Nanobody binding to a CGNR zinc finger protein

A glycine just past the end of a helix, the first of three in a row, marks this site on a zinc finger CGNR domain-containing protein from Alphaproteobacteria. Lacking side chains, these residues offer a binder mostly backbone.

Target sequence: MSLPPPLAPPGIVVPAPRDDLCLDFANTRYWRGSDPATETLNAPADLIDWAASAGADPMLTAALRRRWEEDPEGAVRAFERTVREREAIYGVFAALAAGGGPAEDDLEALNVALARAPARGRLAARDGRFAWQIAAPLALETILAPIFWSAGDLLTGTRLGRVRQCANPQCRWLFLDDSKSANRRWCAMSQCGNRAKAHRHYMRRKQQAEDRNEQTATDPL

Starting nanobody (VHH): QVQLQESGGGLVQAGGSLRLSCTTSGFTISKYGMSWFRQAPGEEREFVGEIGAYGAPSRYADSVKGRFTISRDNAKNTFYLQMNSLKTEDTAVYYCARRKKGSTGFGEEDYDPWGQGTQVTVSS

All structures and binding outcomes here are computed predictions, and none comes from an assay. Numbering is sequential along each chain and follows no antibody scheme. At the start, binder Ala53 and Gly102 make backbone hydrogen bonds with target Gly99 and Gly101, respectively. Each step makes one swap in the best design so far.

The first swap, Tyr54Gln, replaces a CDR2 ring that rests against target Leu96 and Gly101. Carrying it, the binder is predicted to interact far more weakly than the starting design. No reliable binding pose emerges, suggesting that a flexible amide cannot replace the ring's broad surface.

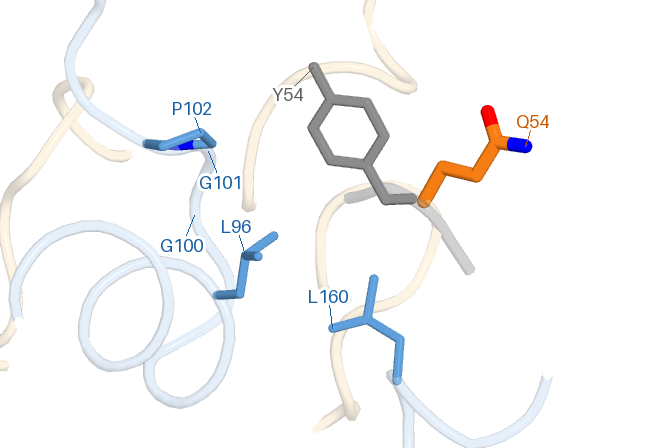
Tyr54Gln near target Leu96, Gly101 and Pro102, with the old side chain gray, the new one orange and target residues blue. Only one of the repeated predictions is pictured each time, with dashes for its possible hydrogen bonds; the description keeps to bonds found in a majority of the models.

Thr104Asn changes a CDR3 residue lying against Ala94 in the target helix. It renders the binder far less potent in the prediction. The complex is too uncertain to read, but threonine's methyl group may suit alanine better than an amide does.

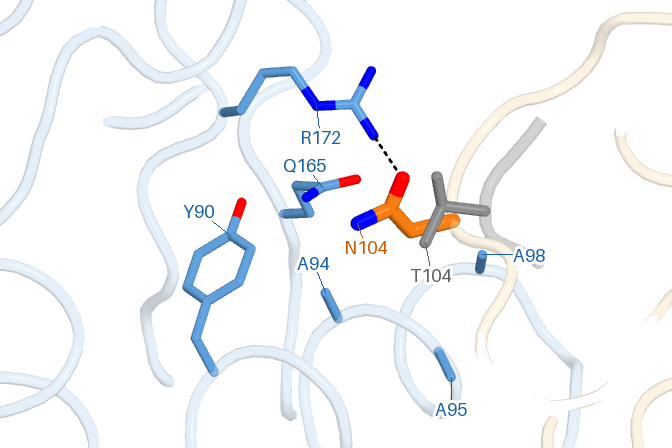
Thr104Asn near target Ala94, Ala98 and Arg172.

Arg99Asn shortens a CDR3 side chain that meets target Gly100. The variant is expected to bind far less avidly than the starting design. It has no dependable placement, perhaps because asparagine lacks the reach or the positive charge.

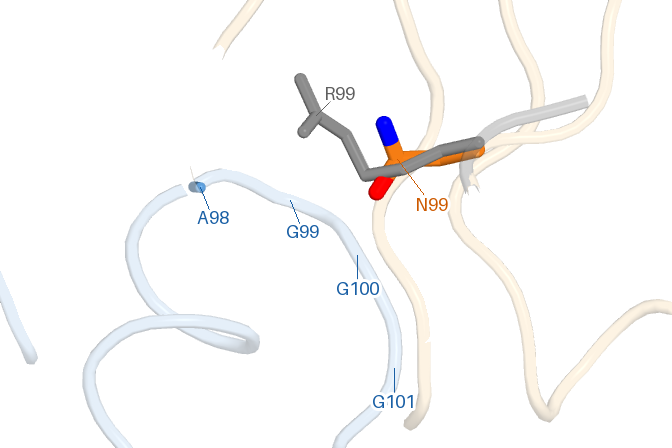
Arg99Asn beside target Ala98 through Gly101.

Arg59Ala trims a CDR2 residue that only grazes target Ala97 and Ala98. As modelled, the binder underperforms the starting design by a wide margin. Its position becomes uncertain, and such light contacts do not explain so large a loss.

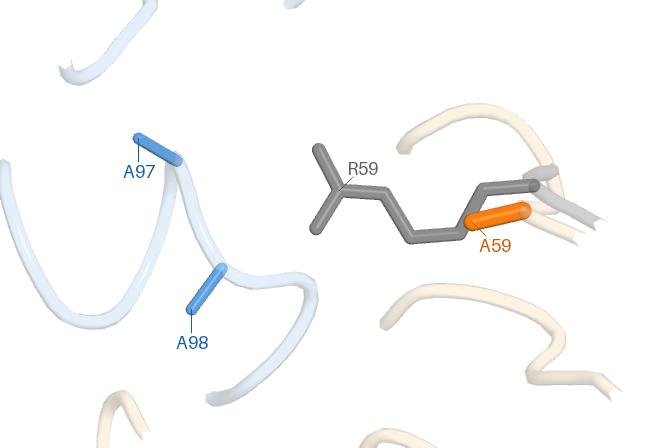
Arg59Ala beside target Ala97 and Ala98.

Arg99Tyr puts a ring where the binder's arginine meets target Gly100. With it, the computed interaction is far weaker than the starting design's. No convincing complex forms, which suggests that bulk is no substitute for a flexible, positively charged chain.

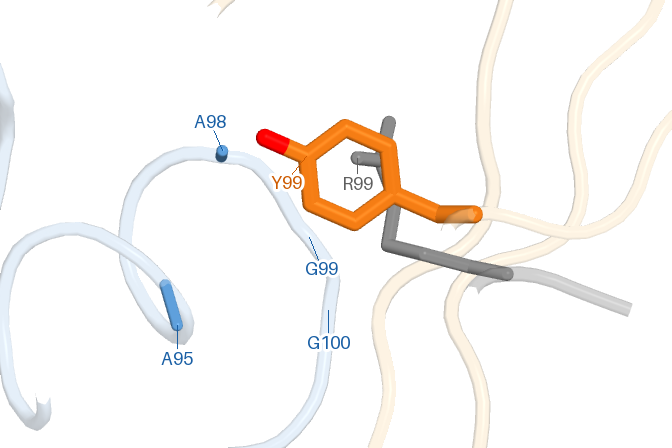
Arg99Tyr near target Ala98, Gly99 and Gly100.

Phe106Val removes a CDR3 ring that brushes target Ala98. It leaves predicted potency about the same, and phenylalanine stays. Valine makes no lasting target contact, so the ring probably contributes little at this stage.

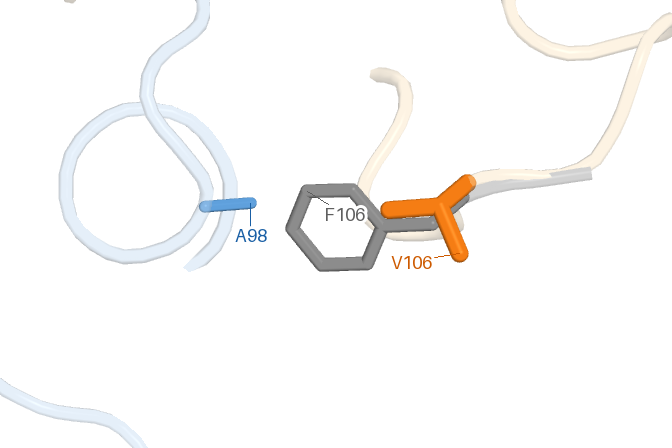
Phe106Val beside target Ala98.

Pro57Gln alters a CDR2 residue in faint contact with target Gly161. The variant is expected to bind about as well as the starting design and is set aside. Glutamine skims target Arg164 and Ala182, apparently trading one marginal contact for others.

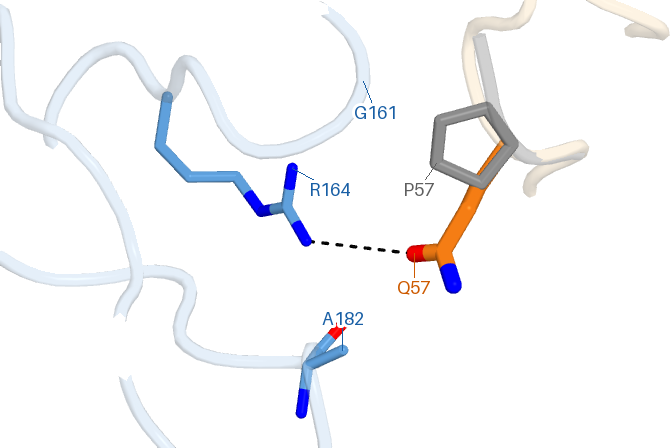
Pro57Gln near target Gly161, Arg164 and Ala182.

Ala56Thr enlarges a CDR2 residue that just reaches target Leu96. In the prediction, the binder outperforms the starting design and becomes the best design so far. Threonine sits against target Leu160, while binder Tyr54 gains contact with target Pro102. The branched side chain probably fills space beside the leucine that alanine leaves open.

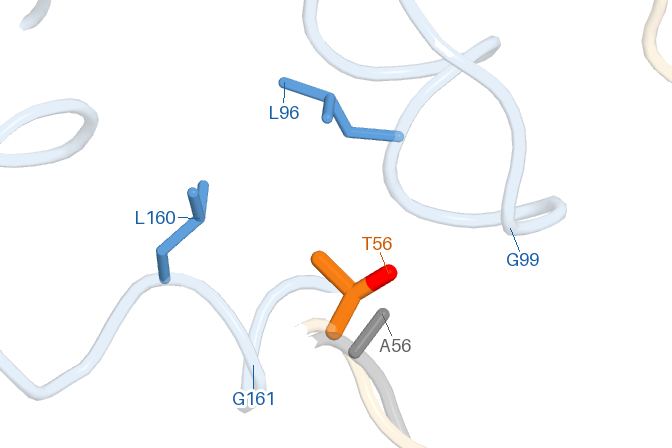
Ala56Thr near target Leu96 and Leu160.

Lys101Pro replaces a CDR3 lysine that forms a salt bridge with target Glu104. The modelled interaction roughly matches that of the best design so far, and lysine stays. Proline lightly touches target Gly101, Pro102 and Ala103. The bridge appears dispensable, as charge pairs exposed to water often are.

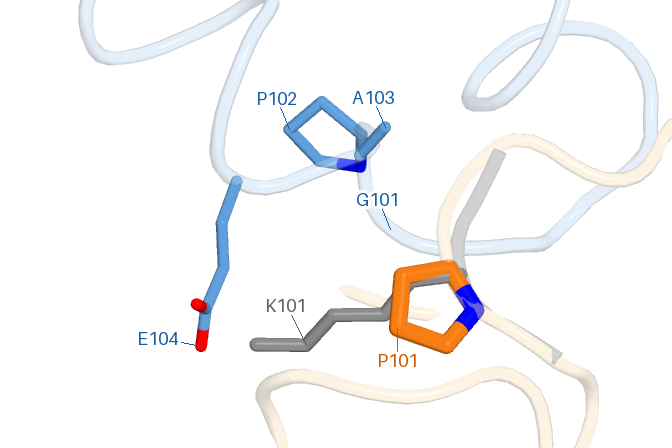
Lys101Pro beside target Gly101 through Glu104.

Tyr54Thr removes the ring that now covers target Leu96, Gly101 and Pro102. It makes the binder far less potent in the model. No trustworthy pose is found, and together with the glutamine result this points to a need for a large packing surface.

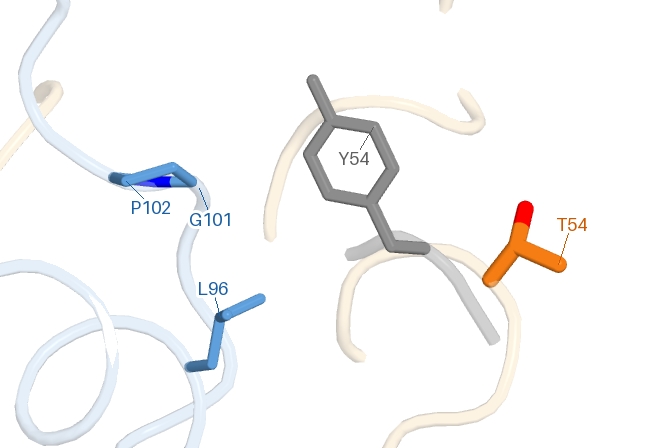
Tyr54Thr, laid onto the earlier design's pose, with target Leu96, Gly101 and Pro102.

Gly33Tyr adds a ring in CDR1, where the binder's glycine grazes target Gly99, Gly100 and Gly101. The variant is predicted to bind far less avidly than the best design so far. It cannot be placed reliably, plausibly because the close approach to the target loop leaves no room for tyrosine.

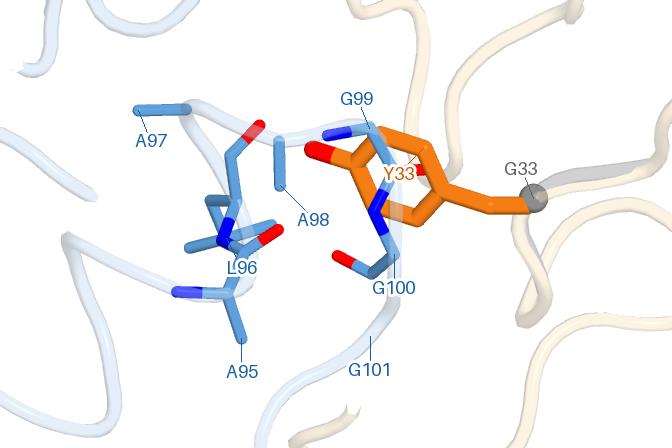
Gly33Tyr, laid onto the earlier design's pose, with target Ala95 through Gly101.

Arg99Lys keeps the positive charge of the binder residue lying against target Gly100. As computed, the binder far outperforms the best design so far, and the swap is kept alongside Ala56Thr. Lysine retains that contact and adds a hydrogen bond to the backbone of target Ala98. Carbonyls left unpaired at a helix end welcome a positive donor, and lysine's compact tip may fit here better than arginine's broad one. Asparagine and tyrosine lack the charge altogether.

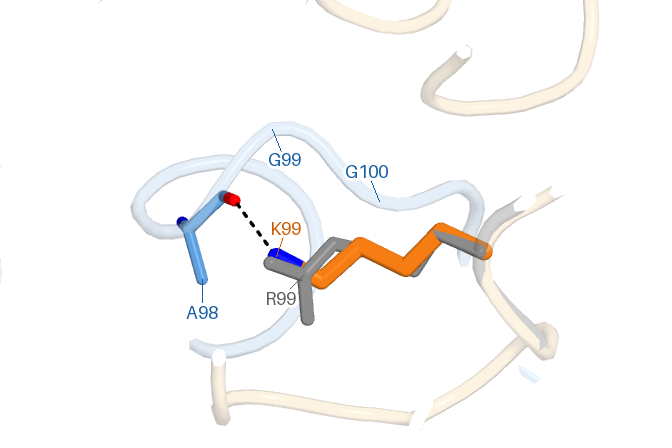
Arg99Lys beside target Ala98, Gly99 and Gly100.

Gly102Met adds a side chain to the CDR3 residue whose backbone bonds with that of target Gly101. Carrying it, the binder has a far weaker predicted interaction than the best design so far. The pose is unresolved, but methionine may crowd the two backbones or disfavor a bend that glycine allows.

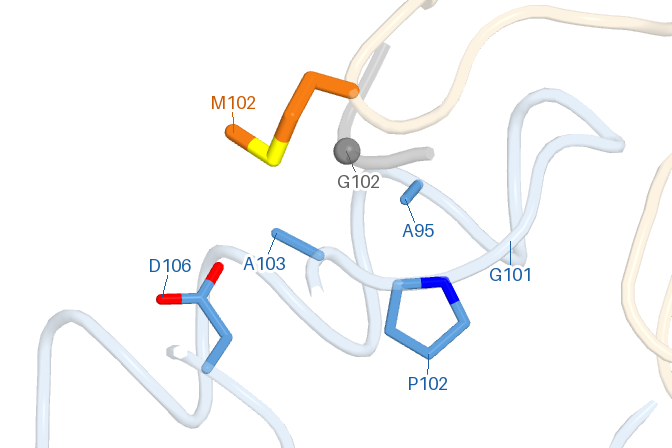
Gly102Met near target Gly101, Pro102 and Ala103.

Thr104Trp puts a double ring where the binder's threonine meets target Ala94. It sharply lowers predicted potency. Tryptophan contacts target Tyr90 as well as Ala94, but the binder shifts, and its Gly33 loses a backbone hydrogen bond that the best design so far makes with target Gly99. Considered with the asparagine result, this suggests a spot fitted to threonine's small, branched shape.

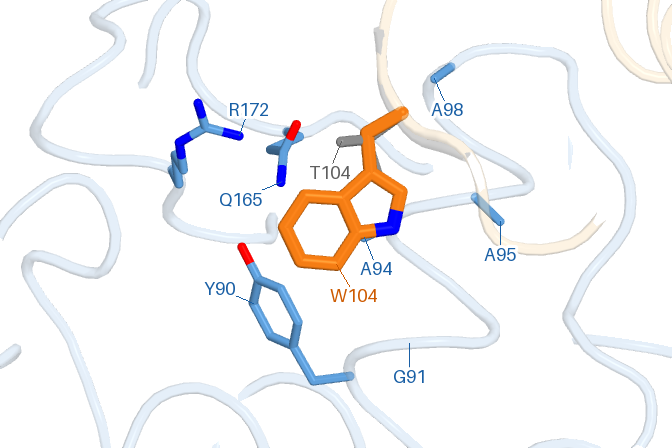
Thr104Trp near target Tyr90, Ala94 and Arg172.

Glu50Leu replaces a CDR2 acid in slight contact with target Ala98 and Gly99. The variant is expected to bind more avidly than the best design so far, and the swap is kept. Leucine settles against target Gly99, and binder Lys99 now presses on target Ala98. A nonpolar group probably suits this carbonyl-rich helix end better than a negative charge does. The gain comes despite the loss of two hydrogen bonds, from binder Gly33 to target Gly99 and from binder Lys99 to target Ala98, so neither seems essential.

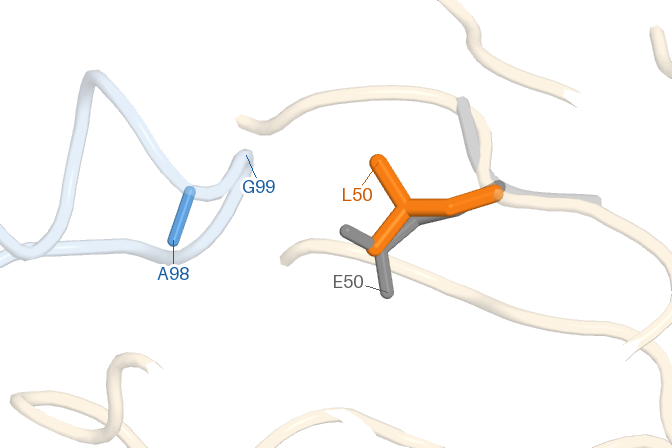
Glu50Leu beside target Ala98 and Gly99.

The best design overall combines Glu50Leu, Ala56Thr and Arg99Lys. It is predicted to bind far better than the start, with a confidently modelled interface.

Final sequence: QVQLQESGGGLVQAGGSLRLSCTTSGFTISKYGMSWFRQAPGEEREFVGLIGAYGTPSRYADSVKGRFTISRDNAKNTFYLQMNSLKTEDTAVYYCARKKKGSTGFGEEDYDPWGQGTQVTVSS

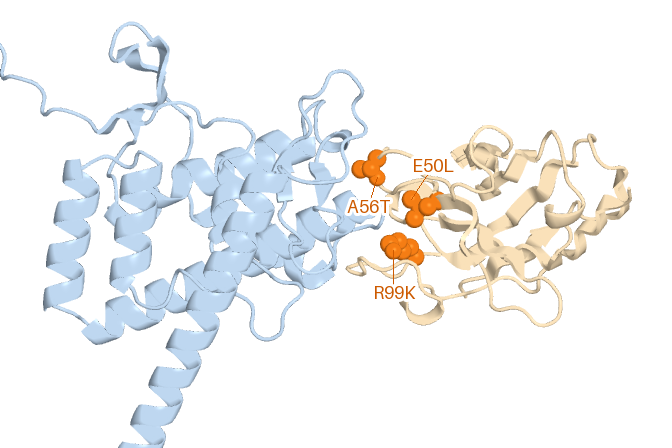
The whole final complex, with the target pale blue, the binder pale orange and the side chains changed by Glu50Leu, Ala56Thr and Arg99Lys as orange spheres.

The predictions favor a binder that fits closely around the target's helix end and glycine loop. In CDR2, they favor a nonpolar Leu50 against target Gly99, an aromatic Tyr54 over target Leu96 and Pro102, and a small, branched Thr56 against target Leu160. They also favor keeping Arg59, which in the final model donates a hydrogen bond to the backbone of target Ala97. In CDR3, they favor a slender, positive Lys99 by target Ala98 and Gly100, and a compact Thr104, which meets target Ala94 and ends up hydrogen bonded to target Arg172. Backbone bonds from binder Ala53 and Gly102 hold the glycine loop.

Binder positions 57, 101 and 106 each tolerate the one swap tried. The predictions argue against bulk at binder Gly33 or Gly102, smaller replacements for Tyr54 or Arg59, a neutral residue at 99, and an amide or large ring at 104.